Researcher: The binder covers a surface made mostly of loops and rich in aromatic side chains, on a B30.2/SPRY domain-containing protein from Globodera.

The target sequence is: MSISSKSTNKEGILADQVSIDQFLRLQTAISELEHKQKNDQEELLRKMVAELEEQKLSNVNKFAELEQQNALQETVVKMEKYQKEQQQNIVDLQKTVGALKELDYGIFYYEITIVEQGKYFLLIGLATKQMPLDDWVGYYEGTYAYANWGHFWGHEVDGCSRTTSGRRPYIERQPKFGVRDVIGCGVNLATRQIIYTKNGQRLETAGLCVDFGAHLFPCVTMDGKIEANFGPNFKFNIADGI

The starting design, a 73-residue minibinder, is: MRTVADLNNDDYVIVDFFDATPDIIVTILRSREDGSKTKVALFDKDDDDPVYMSEDADDDLEYVIDKALRSLQ

A model of the two together, with the target as the first chain:
Amino acid sequence: MSISSKSTNKEGILADQVSIDQFLRLQTAISELEHKQKNDQEELLRKMVAELEEQKLSNVNKFAELEQQNALQETVVKMEKYQKEQQQNIVDLQKTVGALKELDYGIFYYEITIVEQGKYFLLIGLATKQMPLDDWVGYYEGTYAYANWGHFWGHEVDGCSRTTSGRRPYIERQPKFGVRDVIGCGVNLATRQIIYTKNGQRLETAGLCVDFGAHLFPCVTMDGKIEANFGPNFKFNIADGI
Amino acid sequence: MRTVADLNNDDYVIVDFFDATPDIIVTILRSREDGSKTKVALFDKDDDDPVYMSEDADDDLEYVIDKALRSLQ
Repeated sequence: MSISSKSTNKEGILADQVSIDQFLRLQTAISELEHKQKNDQEELLRKMVAELEEQKLSNVNKFAELEQQNALQETVVKMEKYQKEQQQNIVDLQKTVGALKELDYGIFYYEITIVEQGKYFLLIGLATKQMPLDDWVGYYEGTYAYANWGHFWGHEVDGCSRTTSGRRPYIERQPKFGVRDVIGCGVNLATRQIIYTKNGQRLETAGLCVDFGAHLFPCVTMDGKIEANFGPNFKFNIADGI
Repeated sequence: MRTVADLNNDDYVIVDFFDATPDIIVTILRSREDGSKTKVALFDKDDDDPVYMSEDADDDLEYVIDKALRSLQ
């Protein structure tokens, strides 16, 4: 920007020079204000974008948390349904035990029909109140079971086999069972002798008694499907169990 | 479908079983032919087939089990 060189009249030239200087200072001030305004706008935009990105991240995190909470809730609902069904089965078995104790036969007995075969063990027997739901009947201390591979588990008698750890007794060479078989389990309440049946036929259980100090309940350990029969109509004639 | 119970047969007896992890069942088999021999079978609860079957062994069951579990890694 060229300042006027009309300085031949000092008073006129000086006034012109001062006016030009004031105009140039004003032009510079305007340019600086425009630059500042642009920078301020850019800074505001950056702050706004950063705030929106922070809010977006917060919302993404909240959504992910809600999805995880929903998945957990679905799992809890499934577990509660399963637990409620198992608790109802226990209550029904306890009512049946009470009714059978009042019968003239003096025997507790139930039957299980194998509907679907699972991948794992199938054990049918008698558990104690202390046995965890995820434990195996007959393997847990103080419990007794007939296993689908032909073992009676939990019976401490002369000549029984033991696990490699020595902890649990079992008796091998019993009939295997599977889909469509009807398996019975019971106790003579006077003698405490256990009763196992397969398809209405009593198996050899002489000398196999349950512990007198324990309350025993019907229990099945399985990953297939069964149908329980607590009577009064059984495949086994329960009068033969006395 | 093969089940864990089918391991109890004319050749082997199921002599112990336990959960090694929430997903793995360890089954211990004893040879009927040679009662000093054991075999370890692992079943994954999430898988349709057995995931490991050891050879017959004379000794240290804990070593065989540990080796078998490591083979799944």

Modeller: The structures, and whether binding rises or falls, all come from computation and have not been checked by measurement. Each mutant is built on the best design so far, the incumbent, and compared with it.

Researcher: Binder R30, on the second strand, only grazes target T164. Is R30->K predicted to be enhancing, neutral or detrimental for affinity?

Modeller: Neutral, so the starting design stays. The lysine finds no lasting partner, and binder D16 loses a hydrogen bond to target T164. The arginine probably contributes little.

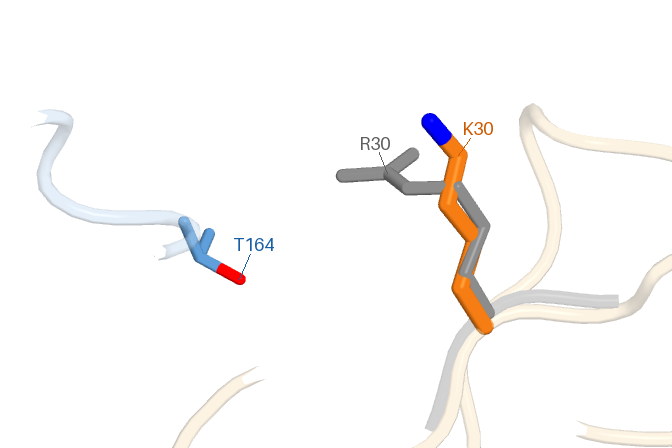
R30->K near target T164, with the old side chain gray, the new one orange and target residues blue. The close-ups each come from a single predicted structure, whose polar contacts are dashed; the text goes by what most predictions agree on, which may be fewer bonds.

Researcher: Binder K45, in a loop, rests on target Y120 and hydrogen-bonds through its backbone to target K119 and Y120. Does K45->Y give better affinity than the incumbent has?

Modeller: No, far poorer predicted affinity. The mutant has no reliable binding position, so its contacts cannot explain the loss.

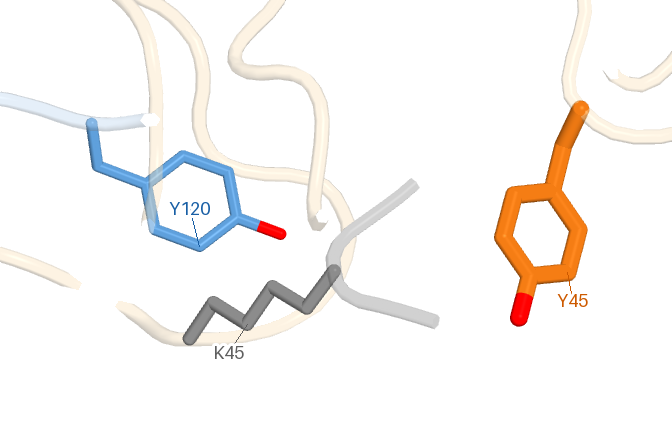
K45->Y beside target Y120.

Researcher: Binder D16, on the first strand, hydrogen-bonds to target Y139 and T164 and touches target T163. Is D16->S expected to increase affinity?

Modeller: No, a large decrease is expected, and the binder's placement becomes uncertain. Serine is shorter and uncharged, and probably cannot replace a carboxylate that accepts hydrogen bonds from the target's hydroxyls.

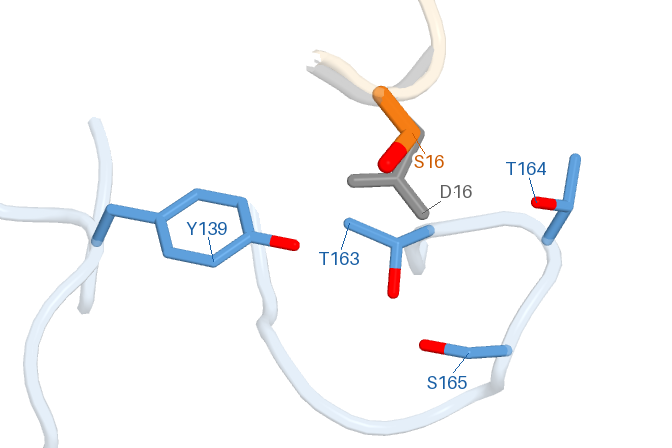
D16->S among target Y139, T163, T164 and S165.

Researcher: Binder loop residue T3 lies against target Q117 and K119, while V13, on the first strand, brushes target H151 and E172. Do T3->L and V13->R make the binder stick better?

Modeller: No, they make predicted binding much worse. No dependable complex emerges. Both side chains grow and one gains a charge, so crowding is plausible, but either could be responsible.

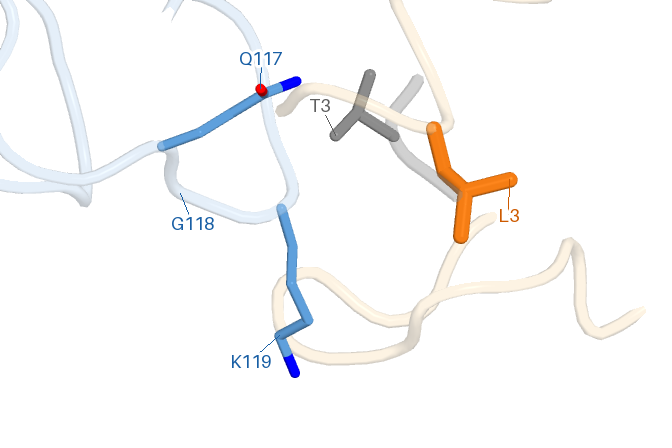
T3->L near target Q117, G118 and K119.

Researcher: Binder I25, on the second strand, nestles against target Y120, F121 and W136, and L61, in the helix, touches target T164. Do I25->E and L61->N make a better binder?

Modeller: No, a far worse one is predicted, with no settled placement. Both exchange hydrophobic side chains for polar ones. Burying a charge among aromatic rings is likely costly, though that effect is not isolated here.

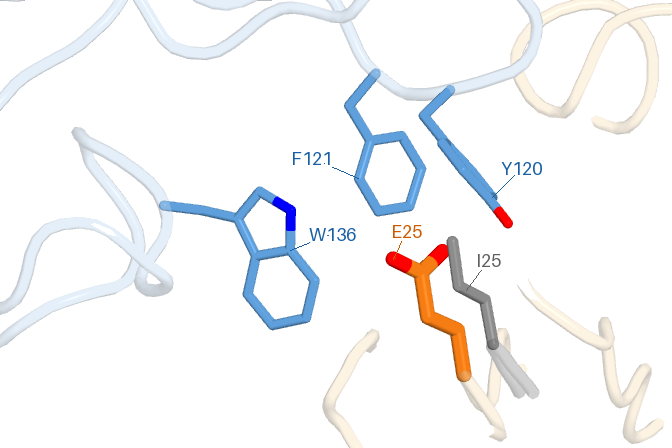
I25->E beside target Y120, F121 and W136.

Researcher: Binder T27, on the second strand, scarcely reaches target F121, and loop residue D47 hydrogen-bonds through its backbone to target K119. Up, down or flat: where does binding go with T27->V and D47->E?

Modeller: Up, in the prediction, and both pass into the new incumbent. V27 has no persistent target contact and E47 keeps the same backbone bond, so the contacts do not explain the gain. Valine may suit the strand, but neither mutation can take the credit alone.

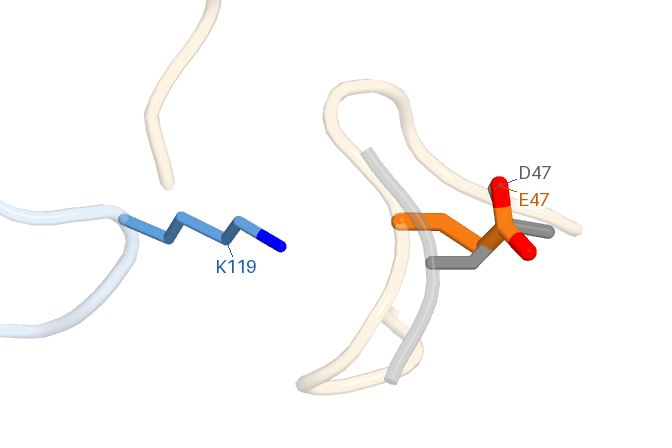
D47->E beside target K119.

Researcher: Binder I14, on the first strand, leans on target W149, and K45 meets target K119 and Y120. How would you classify the effect of I14->Y with K45->W on affinity?

Modeller: Strongly detrimental, as modelled, with no trustworthy arrangement of the complex. The larger rings may be hard to accommodate, though their effects cannot be separated.

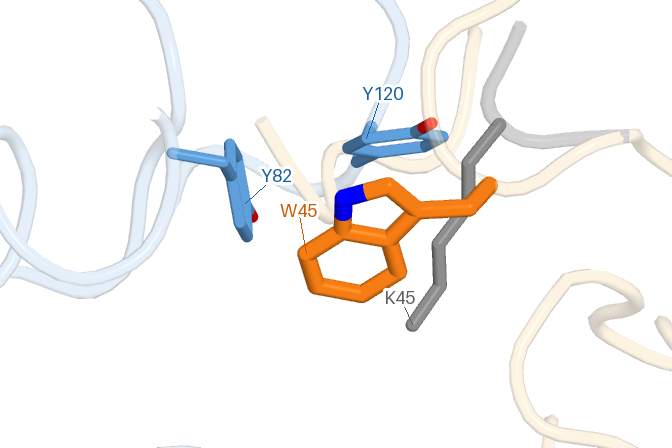
K45->W with target Y82 and Y120.

Researcher: Binder F17, on the first strand, sits among target F121, W136, Y139, W149 and W153. Does F17->S, together with K45->Y beside target Y120, beat the incumbent's affinity?

Modeller: No, computed affinity is far poorer, and the binder cannot be placed reliably. A small polar serine would leave that aromatic pocket unfilled, but K45->Y is already damaging alone, so the blame is unclear.

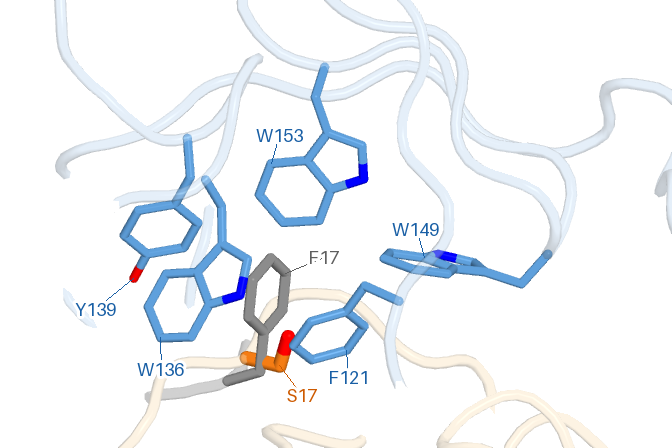
F17->S among target F121, W136, Y139, W149 and W153.

Researcher: At those same two contacts, is F17->V with K45->Y expected to raise affinity?

Modeller: No, a decrease is expected. In the pocket, V17 reaches only target W136 and W149, and binder V15 loses target Y170. Poorer filling is a likely contributor. Y45 keeps the lysine's contacts here, so tyrosine can fit, and its earlier cost remains unexplained.

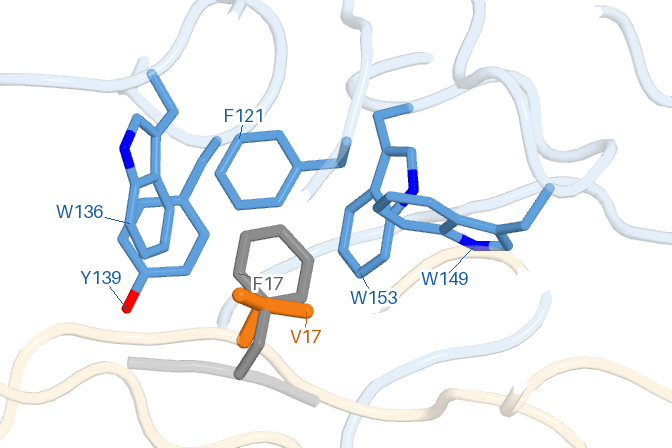
F17->V among target F121, W136, Y139, W149 and W153.

Researcher: F17->A shortens the binder's pocket residue further, and E33->K reverses a loop charge that has no regular target partner. Does this pair help the binder stick?

Modeller: No, it worsens predicted binding. A17 touches only target F121 and W136, and K33 remains unengaged. Binder D16 gains packing against target Y139, apparently too little to make up for the missing ring, although the charge reversal may also matter.

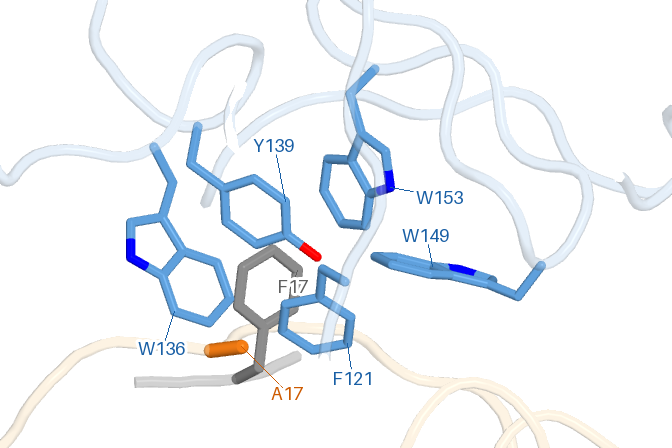
F17->A among target F121, W136, Y139, W149 and W153.

Researcher: Returning to binder I14, which lies against target W149, does I14->W alone make a better binder?

Modeller: No, a much worse one by prediction. Its binding position is unresolved, but the loss belongs to this mutation. The space beside target W149 probably suits a compact branched side chain better than a broad indole.

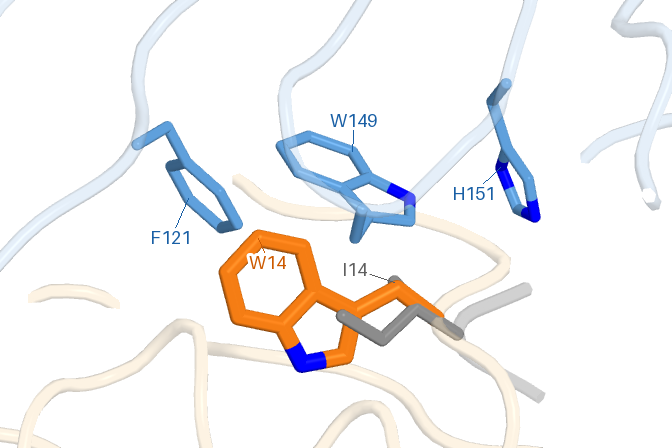
I14->W near target F121, W149 and H151.

Researcher: On the binder's first strand, V15 contacts target Y170 and F17 fills the aromatic pocket. With V15->L and F17->M, is binding up, down or flat?

Modeller: Sharply down, as computed, with no convincing docked arrangement. Both replacements are hydrophobic, which suggests that shape matters too at one or both positions.

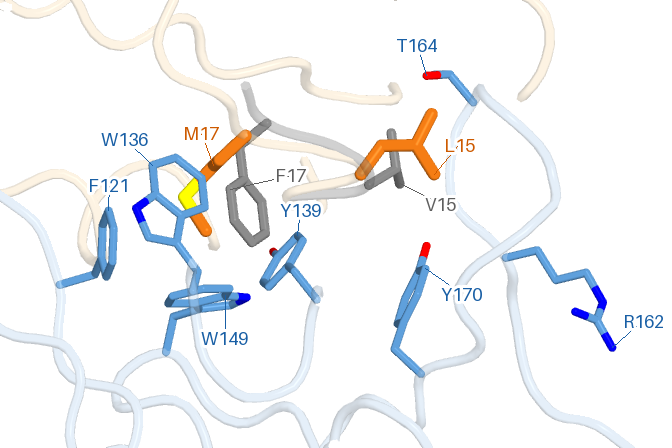
F17->M and V15->L with target F121, W136, Y139, W149 and Y170.

Researcher: Binder D16 hydrogen-bonds to target Y139 and T164, including the latter's backbone, and binder L61 also touches that threonine. Is D16->T with L61->H enhancing, neutral or detrimental?

Modeller: Highly detrimental to predicted affinity, leaving the new contacts uncertain. Threonine, like serine, lacks the carboxylate, which fits a need for aspartate here, though histidine may add to the damage.

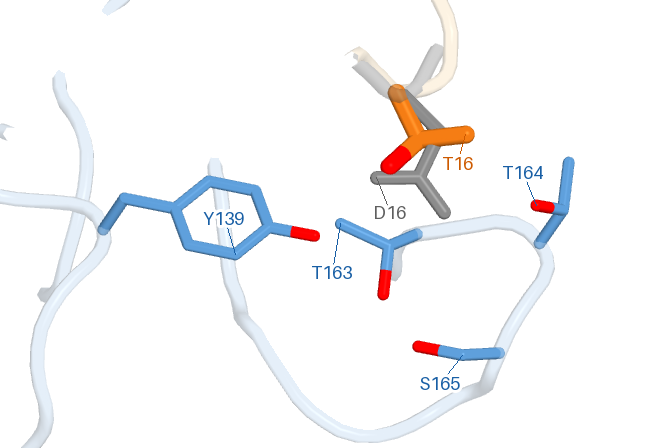
D16->T among target Y139, T163, T164 and S165.

Researcher: Binder T3 touches target Q117 and K119, and F17 occupies the pocket. Do T3->D and F17->V give better affinity than the incumbent has?

Modeller: No, poorer modelled affinity, and the binder's position is in doubt. This agrees with the other mutants lacking the phenyl ring, but the aspartate's share is unknown.

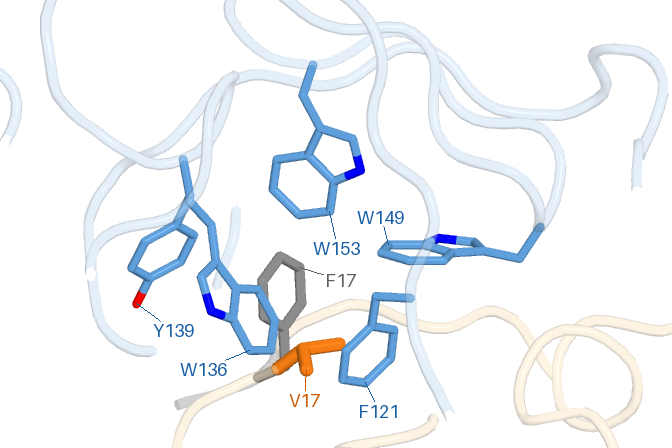
F17->V with target F121, W136, Y139, W149 and W153.

Researcher: Binder D19, on the first strand, rests against target W136, and loop residue D44 skims target Y120. Should we expect D19->K and D44->S to increase affinity?

Modeller: Yes, an increase is expected, and this mutant becomes the incumbent. K19 still lies on target W136 and adds a hydrogen bond to the backbone of target D134. The backbone of S44 bonds to target K119 and Y120. Lysine's length and positive charge plausibly suit a tryptophan with an acidic neighbour, while serine may let the loop settle closer. Either or both could supply the gain.

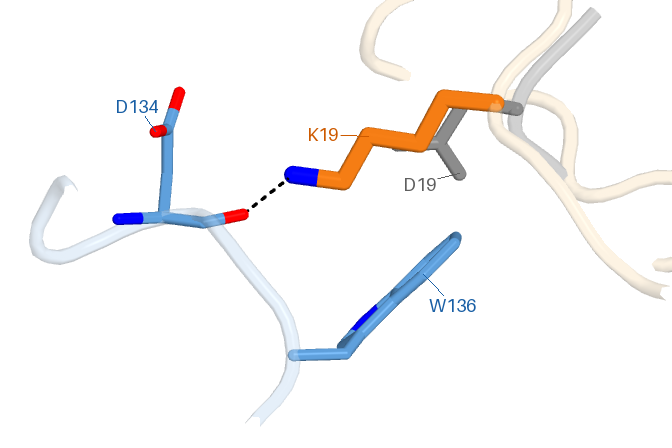
D19->K beside target D134 and W136.

Researcher: With binder S44 now bonded to target K119 and Y120, and F17 still in the pocket, do F17->V and S44->A make the binder hold on better?

Modeller: No, predicted binding gets worse. A44 keeps the backbone bonds, so these do not need serine's hydroxyl. V17 again reaches only target W136 and W149, while binder I25 loses target F121 and binder K45 stops packing against target Y120. The missing ring is the likelier cause.

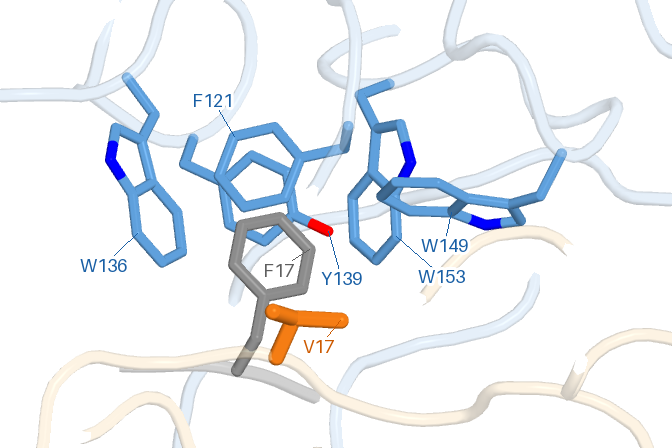
F17->V surrounded by target F121, W136, Y139, W149 and W153.

Researcher: Binder I14 meets target W149, and binder L61 meets target T164. Do I14->H and L61->N make this a better binder?

Modeller: No, the prediction is a far worse one, without a well-defined complex. Each puts a polar group at a hydrophobic contact, which probably weakens packing, but their contributions cannot be told apart.

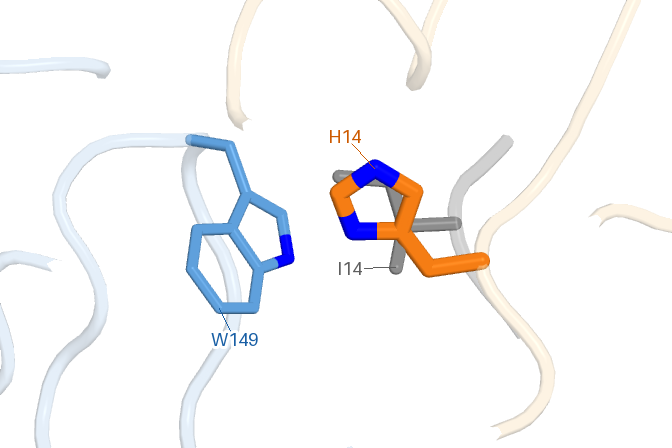
I14->H beside target W149.

Researcher: Binder T38, on the third strand, has no sustained contact with the target. Does T38->Y send binding up, down or leave it flat?

Modeller: Up, as predicted, and the incumbent takes on the mutation. Y38 lies against target T164, and binder D16 gains a hydrogen bond to target S165. The longer side chain seems to span a gap that threonine cannot, perhaps steadying the target loop around the aspartate.

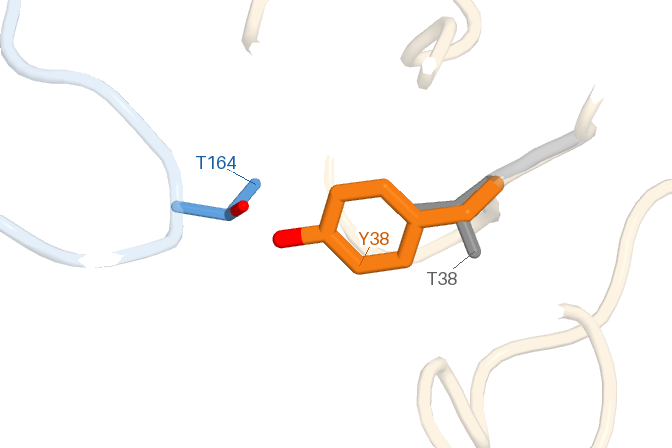
T38->Y beside target T164.

Researcher: Which design ranks highest overall?

Modeller: The one carrying D19->K, T27->V, T38->Y, D44->S and D47->E. It is predicted to bind far better than the start, and its interface is modelled with confidence.

Its sequence is: MRTVADLNNDDYVIVDFFKATPDIIVVILRSREDGSKYKVALFSKDEDDPVYMSEDADDDLEYVIDKALRSLQ

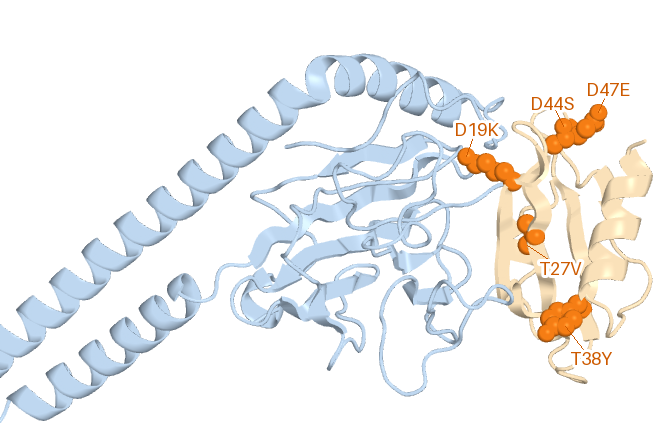
The whole final complex, with the target pale blue, the binder pale orange and side chains that differ from the start as orange spheres.

Researcher: What does this target want from a binder?

Modeller: The predictions favor an interface built around the binder's first strand. That means phenylalanine at 17 to fill the aromatic pocket, aspartate at 16 to hydrogen-bond with target Y139, T164 and S165, and a compact hydrophobic residue such as isoleucine at 14 against target W149. Tyrosine at binder position 38 extends the contact with target T164.

On evidence from paired mutations, they also favor lysine at binder position 19, reaching target D134 and W136, and hydrophobic residues at 25 and 61. Binder V4, S44 and E47 hold the target loop around K119 through backbone hydrogen bonds, so loop shape probably matters there.

They argue against replacing binder F17 with a smaller or more flexible side chain, trading D16 for a hydroxyl residue, putting rings at 14 or 45, or placing a charge at 25. Although the target surface is aromatic, adding a ring appears to help only where there is room for it.